# Substitutions in a nanobody against a DUF6471 protein

A tyrosine is the lone aromatic residue in a mostly helical site on a DUF6471 domain-containing protein from Pseudomonadota. The binder is a 121-residue nanobody, numbered sequentially rather than by an antibody scheme. Every structure and binding effect here comes from computation, not from experiment.

Target sequence: MNEQTWNQRATNLLKSQMVLAGMSYEELIQRLAAIGVDESYKGIANKINRGTFSFVFFMQCMKALGVNEIRL

Starting binder: QWQLVESGGGLVQAGGSLRLSCTASGFTFSSAAMGWYRQTAGNEREWVAWISSSGFMNYADSVKGRFTISRDNAKNTVYLQMNSLKPEDTAVYYCAAILFDRSSGGIIRYWGQGTPVTVSS

A model of the two together, with the target as the first chain:
Amino acid sequence: MNEQTWNQRATNLLKSQMVLAGMSYEELIQRLAAIGVDESYKGIANKINRGTFSFVFFMQCMKALGVNEIRL
Amino acid sequence: QWQLVESGGGLVQAGGSLRLSCTASGFTFSSAAMGWYRQTAGNEREWVAWISSSGFMNYADSVKGRFTISRDNAKNTVYLQMNSLKPEDTAVYYCAAILFDRSSGGIIRYWGQGTPVTVSS
Repeated sequence: MNEQTWNQRATNLLKSQMVLAGMSYEELIQRLAAIGVDESYKGIANKINRGTFSFVFFMQCMKALGVNEIRL
Repeated sequence: QWQLVESGGGLVQAGGSLRLSCTASGFTFSSAAMGWYRQTAGNEREWVAWISSSGFMNYADSVKGRFTISRDNAKNTVYLQMNSLKPEDTAVYYCAAILFDRSSGGIIRYWGQGTPVTVSS
């Protein structure tokens, strides 16, 4: 399994949590800003779609979504 | 043209309660995430609680279980109910609005002037 496939798995995991929460990028950006994490629409979309975001960024997104458990 | 007006601060004994209010105008309140932040002298403002435009609520660990944030979109008002107050809660409390700006693709923050809260031991 190459690096691109793993990146796509990371993207799909984050996006699946957004879909389950009914979360738009607009609202996610607002929620991240409320906890001191500043993103732009273009920046967050690119970061998520590349699948190379940090684990810290993923944890911040889960906090903003209210997600406490994830099944891999 | 926008405005955030805090009220409800004051002096209270430890163990007491206060309710802060923040009334907004000059922007679409229902589209904003609203929050309460606090600041002590010589320190940066710290997040206390926020409520999303959709009503999702989140709290700093230091206030969880003691403070409750709520919003009334019909009155353009966000509230912070503060119970079981401690001297460590002494600060200036600021209301903030966070809006998504479609033209820039970023966020805009508006801040109130703050309302002082003093909790005596």

Each step modifies the incumbent, the best design so far.

## Step 1: F100Y, I108Y

In the binder's CDR3, Phe100 rests against target Glu26, Ile29, Gln30 and Tyr41, while Ile108 has no lasting contact. If F100Y and I108Y are engineered in, the target is predicted to find the binder a looser partner. Tyr100 keeps only Glu26 and Ile29, and Tyr108 stays unengaged. The reduced packing may contribute, but either substitution could be responsible. Neither is kept.

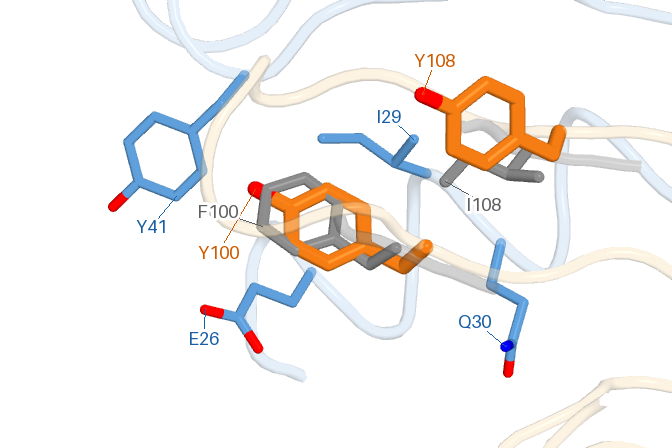
F100Y and I108Y, with old side chains gray, new ones orange, and target Glu26, Ile29, Gln30 and Tyr41 blue. Throughout, dashed lines are the polar contacts of just the one model drawn; the text counts only contacts that most of the models share.

## Step 2: I98P, F100Y

Consider F100Y with I98P. Ile98, also in CDR3, contacts target Gln30, Ala33 and Ala34, and its backbone hydrogen-bonds to Gln30. Relative to the incumbent, predicted affinity is greatly lowered. No reliable bound arrangement emerges, so new contacts cannot be read. Proline lacks an amide hydrogen and restricts the backbone, which may distort the loop. The incumbent stands.

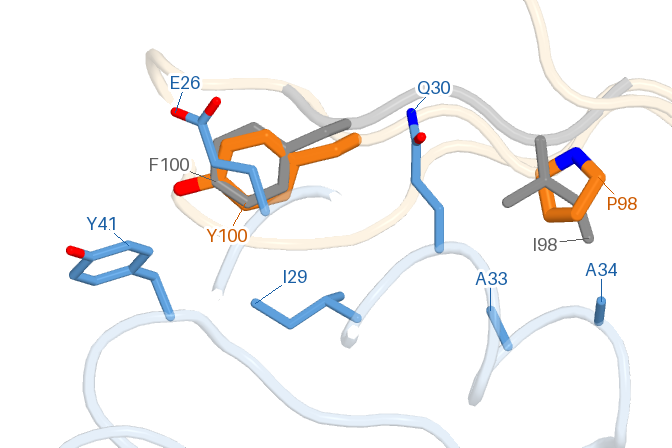
I98P and F100Y with target Glu26, Ile29, Gln30, Ala33, Ala34 and Tyr41.

## Step 3: F56S, F100L

Binder Phe56, in CDR2, lies against target Arg31 and Gly66, and is replaced along with Phe100. Following F56S and F100L, the modelled complex shows severely impaired binding. The binder's placement is uncertain. Removing aromatic rings from both loops plausibly costs too much packing surface, and the pair is dropped.

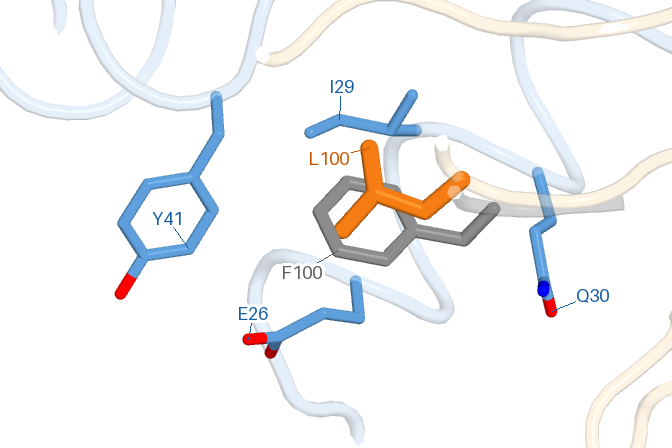
F100L beside target Glu26, Ile29, Gln30 and Tyr41.

## Step 4: F100H, G105S

Gly105 in CDR3 forms a backbone-to-backbone hydrogen bond with target Tyr41, which binder Phe100 also touches. Should the binder carry F100H and G105S, its affinity is expected to fall steeply. No dependable complex results. Histidine is more polar than phenylalanine and serine less flexible than glycine, so either might unsettle the loop near Tyr41. Both are discarded.

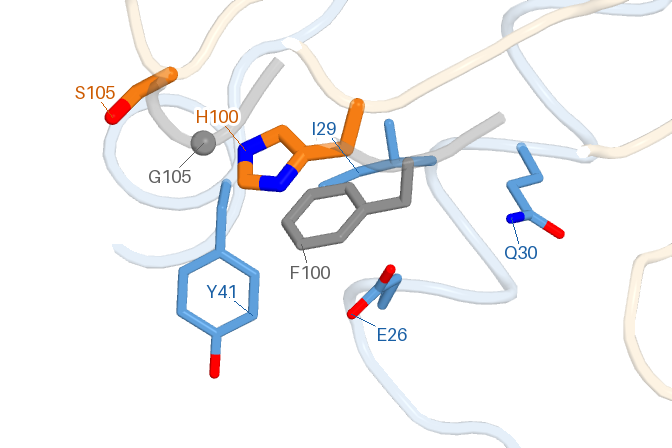
F100H and G105S with target Glu26, Ile29, Gln30 and Tyr41.

## Step 5: A32L, F100Y

Ala32 in CDR1 only grazes target Gln30, one of binder Phe100's partners. If A32L and F100Y are introduced, the target is predicted to find an essentially unchanged partner, so the incumbent stays. Leu32 remains peripheral, and Tyr100 again touches only target Glu26 and Ile29. New packing of binder Ala33 against target Gln30, and of binder Arg109 against target Ala33, may compensate. Tyrosine at 100 thus seems tolerable in some settings.

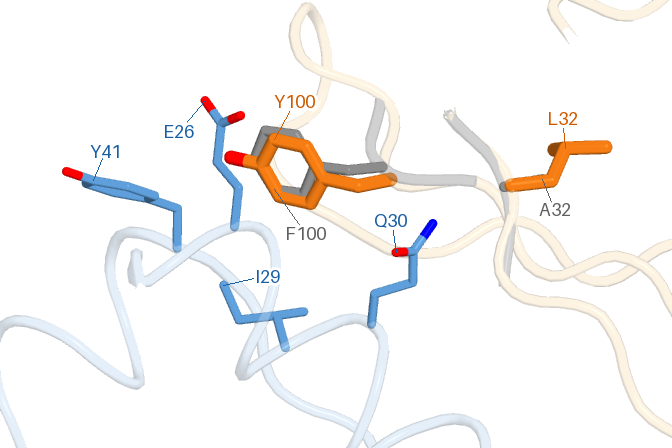
A32L and F100Y with target Glu26, Ile29, Gln30 and Tyr41.

## Step 6: A32F, R109Y

Consider A32F, at that peripheral position, with R109Y. Arg109 in CDR3 forms a salt bridge with target Asp38 and a hydrogen bond to the backbone of target Ala33. Computed affinity is sharply lowered, and the binder finds no well-defined position. Tyrosine cannot supply the positive charge that suits Asp38, though a bulky Phe32 could also interfere. Neither carries forward.

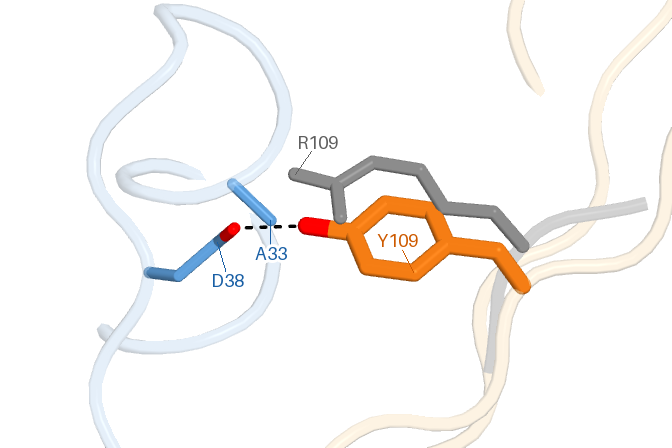
R109Y beside target Ala33 and Asp38.

## Step 7: A33T, N58D

Binder Ala33, in CDR1, brushes target Gln30, while Asn58 in CDR2 touches and hydrogen-bonds to target Lys63. Following A33T and N58D, the complex shows improved predicted binding. Thr33 hydrogen-bonds to Gln30, and Asp58 forms a salt bridge with Lys63. Hydrogen bonds also appear between binder Ser52 and target Arg31, and between the binder's Phe100 backbone and Gln30. A hydroxyl suits the glutamine amide and a carboxylate suits the lysine, so both may help. This variant becomes the incumbent.

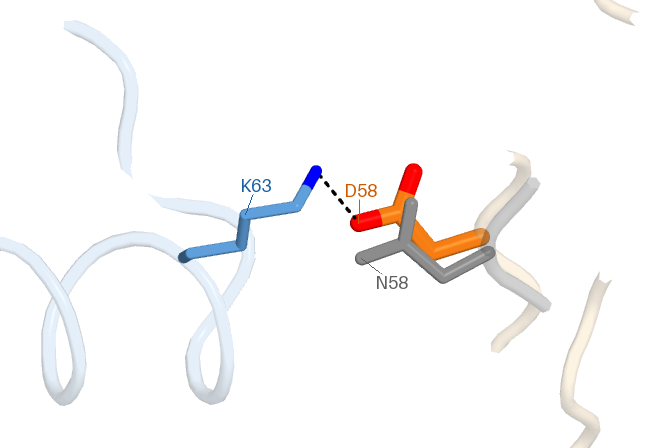
N58D beside target Lys63.

## Step 8: A32Y, F100S

Binder Phe100 now has that backbone bond as well as its packing, while Ala32 still hardly reaches target Gln30. Should the binder carry A32Y and F100S, its predicted affinity will drop heavily. The bound geometry is unresolved. Serine is probably too small and polar to cover target Ile29 and Tyr41, although Tyr32 may share the blame. The incumbent is retained.

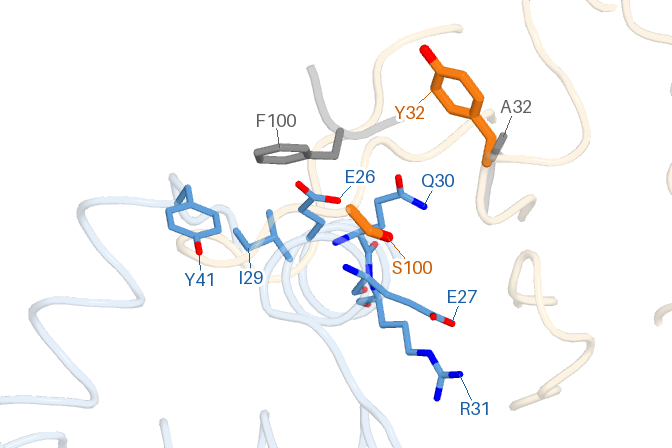
F100S and A32Y laid onto the earlier design's pose, with target Glu26, Glu27, Ile29, Gln30, Arg31 and Tyr41.

## Step 9: T33I, I107V

Binder Thr33 hydrogen-bonds to target Gln30, and Ile107 in CDR3 covers target Ile29 and Ala33. If T33I and I107V are built in, the target is expected to find a tighter partner. Ile33 lies against target Gln30 and Arg31, Val107 keeps its predecessor's partners, and binder Arg109 settles against target Ala33. Binder Ser52 loses its hydrogen bond to Arg31, and Ser54 its bonds to target Glu27 and Arg31. Added nonpolar contact may outweigh those losses. Both substitutions enter the incumbent.

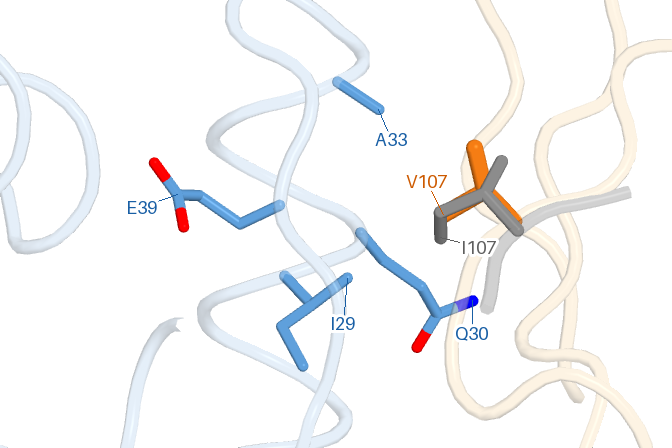
I107V with target Ile29, Gln30, Ala33 and Glu39.

## Step 10: F56V, D58E

Consider F56V and D58E in CDR2, where Phe56 meets target Arg31 and Gly66 and Asp58 pairs with target Lys63. Relative to the incumbent, modelled affinity is lowered. Glu58 preserves the salt bridge, but Val56 reaches only Arg31, and binder Trp50 loses target Ile35. Thinner packing is a likely cause, though the longer acid could also shift the fit. The pair is set aside.

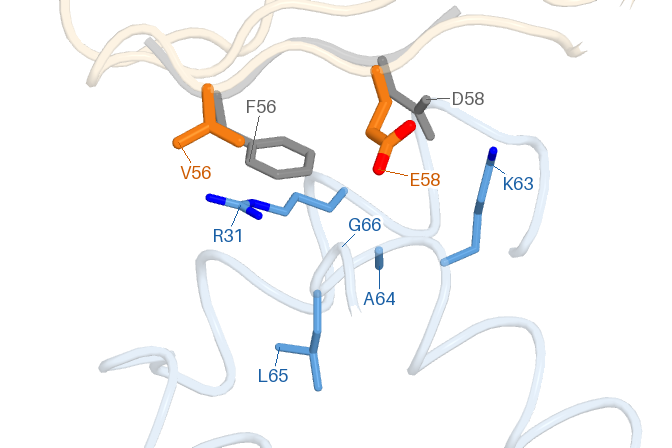
F56V and D58E with target Arg31, Lys63, Ala64, Leu65 and Gly66.

## Step 11: A32Q, I98Y

Binder Ala32 skims target Gln30, and binder Ile98 sits over target Gln30, Ala33 and Ala34. Following A32Q and I98Y, computed binding is badly impaired. There is no trustworthy complex to inspect. Tyrosine may be too large to sit so close to the helix, but an effect of Gln32 cannot be excluded. The incumbent holds.

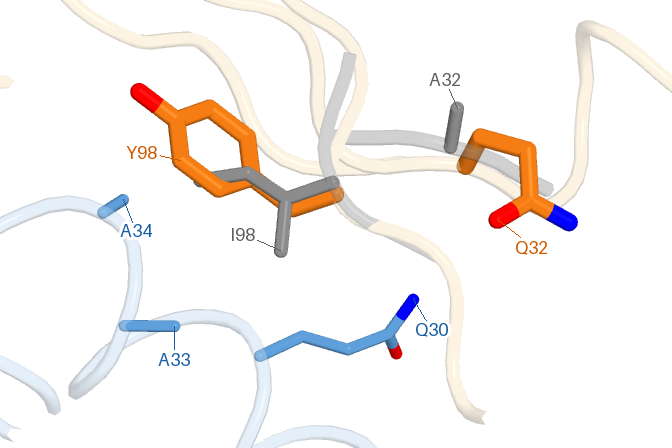
I98Y and A32Q with target Gln30, Ala33 and Ala34.

## Step 12: I33A, S53K

Binder Ile33 contacts target Gln30 and Arg31, whereas Ser53 in CDR2 has no consistent partner. Should the binder carry I33A and S53K, its affinity is predicted to fall. The new alanine scarcely reaches Gln30, and binder Trp47 loses target Ile35. Lys53 touches target Glu27, and the serine hydrogen bonds lost in step 9 return, apparently without repaying the lost packing. Neither substitution is kept.

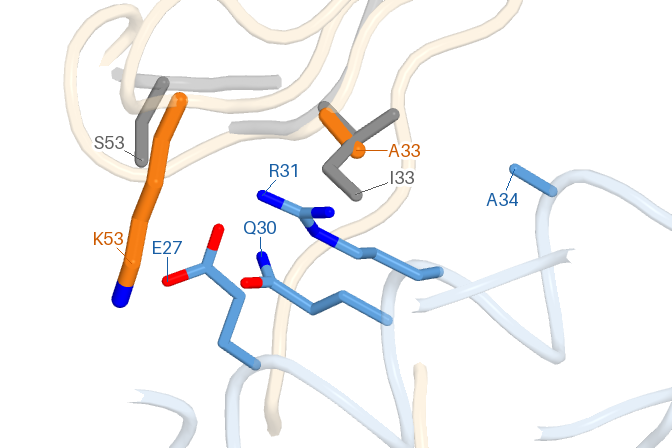
I33A and S53K with target Glu27, Gln30, Arg31 and Ala34.

## Step 13: L99P, R102F, R109Q

In CDR3, Leu99 grazes target Gln30, while Arg102 and Arg109 form salt bridges with target Glu26 and Asp38, respectively. If L99P, R102F and R109Q are engineered in, the target is predicted to find a much looser partner. Pro99 stays marginal, Phe102 leans on Glu26, and Gln109 retains only the hydrogen bond to the backbone of target Ala33. Binder Val107 gains contact with Gln30. Losing the salt bridges is the likeliest cost, with proline strain also possible. The incumbent stays.

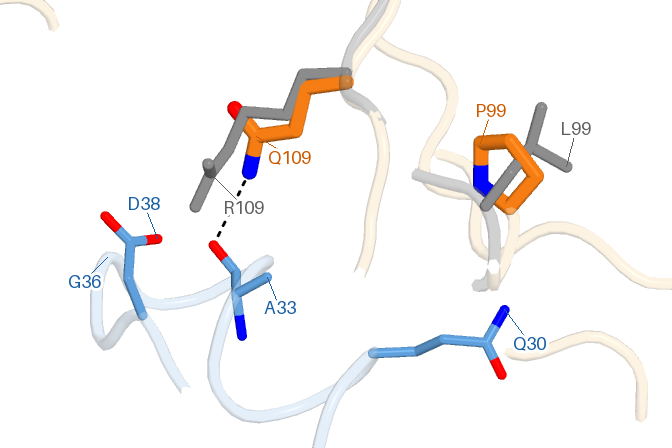
R109Q and L99P with target Gln30, Ala33, Gly36 and Asp38.

## Step 14: I33T, W50M, V107I

Consider W50M with the reversions I33T and V107I. Trp50 in CDR2 covers target Arg31, Ala34 and Ile35. Binder Ile33 touches target Gln30 and Arg31, and Val107 touches target Ile29 and Ala33. Predicted affinity is raised, and the variant becomes the incumbent.

Met50 keeps Arg31 and Ala34, Thr33 both touches and hydrogen-bonds to Gln30, and Ile107 keeps the same partners. Binder Ser52 and Ser54 gain hydrogen bonds to target Glu27, and Ser52 meets Arg31. Meanwhile, Gln30 loses its backbone bond from binder Ile98 and its packing with Phe100, and binder Arg109 stops packing against target Ala33. Only W50M separates this design from the step 7 design, so it accounts for the net predicted gain since then. Flexible methionine may let CDR2 seat more comfortably.

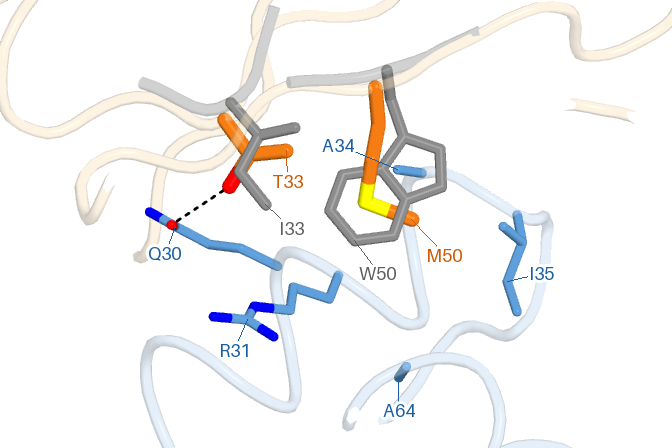
W50M and I33T with target Gln30, Arg31, Ala34, Ile35 and Ala64.

## Step 15: A32Y, I98H

Binder Ala32 remains at the fringe of target Gln30, and Ile98 still covers target Gln30, Ala33 and Ala34. Following A32Y and I98H, the modelled complex shows greatly impaired binding. Tyr32 stays marginal and His98 keeps only the alanines. Gln30 also loses a backbone hydrogen bond from binder Ser31, while gaining one from Thr33 and contact with Ile107. As with proline and tyrosine at 98, a poor substitute for isoleucine's shape is plausible, though none is tested alone. The pair is dropped.

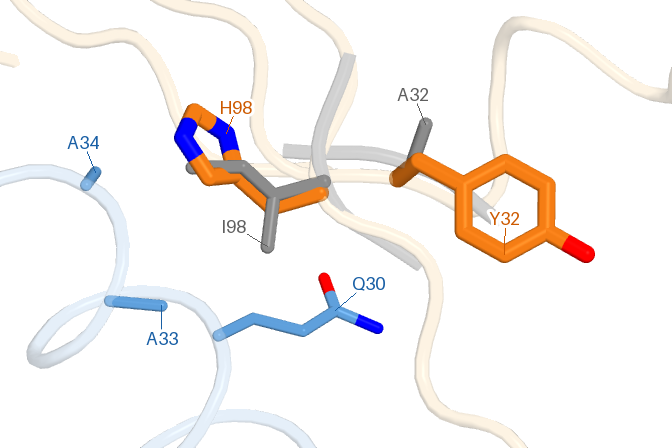
I98H and A32Y with target Gln30, Ala33 and Ala34.

## Step 16: S52V, F100H

Binder Ser52 hydrogen-bonds to target Glu27 and touches Arg31, while binder Phe100 spans target Glu26, Ile29 and Tyr41. Should the binder carry S52V and F100H, its computed affinity will fall sharply. Val52 keeps only Arg31, and His100 only Glu26. Binder Ser31 and Ser54 lose hydrogen bonds to target Gln30 and Arg31, respectively, and binder Thr33 loses its packing. The missing hydroxyl and the smaller, polar ring may both contribute. The incumbent stands.

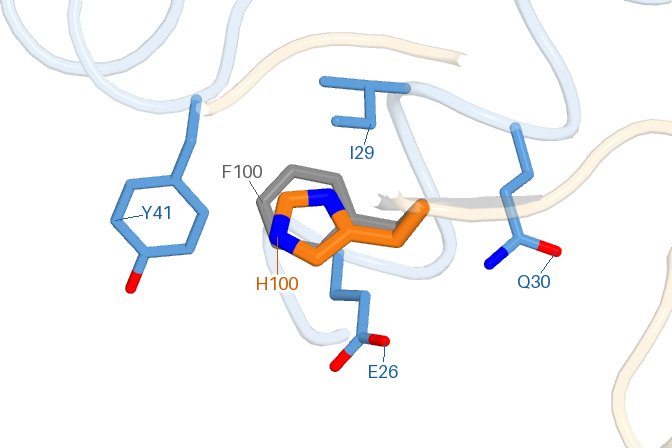
F100H beside target Glu26, Ile29, Gln30 and Tyr41.

## The design with A33T, W50M and N58D

The best design overall comes from step 14. It is predicted to bind far better than the start, with a confidently modelled interface.

Final binder: QWQLVESGGGLVQAGGSLRLSCTASGFTFSSATMGWYRQTAGNEREWVAMISSSGFMDYADSVKGRFTISRDNAKNTVYLQMNSLKPEDTAVYYCAAILFDRSSGGIIRYWGQGTPVTVSS

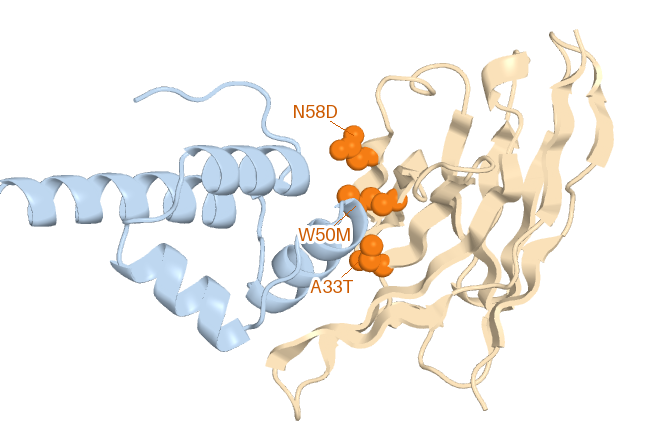
The whole final complex, with the target pale blue, the binder pale orange and side chains that differ from the start as orange spheres.

## What this target wants from a binder

The predictions favor a nonpolar CDR3 face over target Ile29, Ala33, Ala34 and Tyr41: isoleucine at binder position 98, phenylalanine at 100, and isoleucine or valine at 107. Complementary charges surround it, with binder Arg102, Arg109 and Asp58 facing target Glu26, Asp38 and Lys63, respectively.

They also favor threonine or isoleucine at binder position 33 to reach target Gln30, methionine over tryptophan at 50, phenylalanine at 56, and small hydroxyl side chains at 52 and 54 near target Glu27 and Arg31. Binder Gly105 bonds to the backbone of target Tyr41. Binder Ser31 and framework Tyr37 and Trp47 also contact the target but are never varied.

The predictions disfavor designs that remove the CDR3 arginines, shrink position 56 or 100, or put proline or an aromatic ring at 98, and enlarging position 32 brings no evident gain. Because these substitutions always come in combinations, each caution is an inference.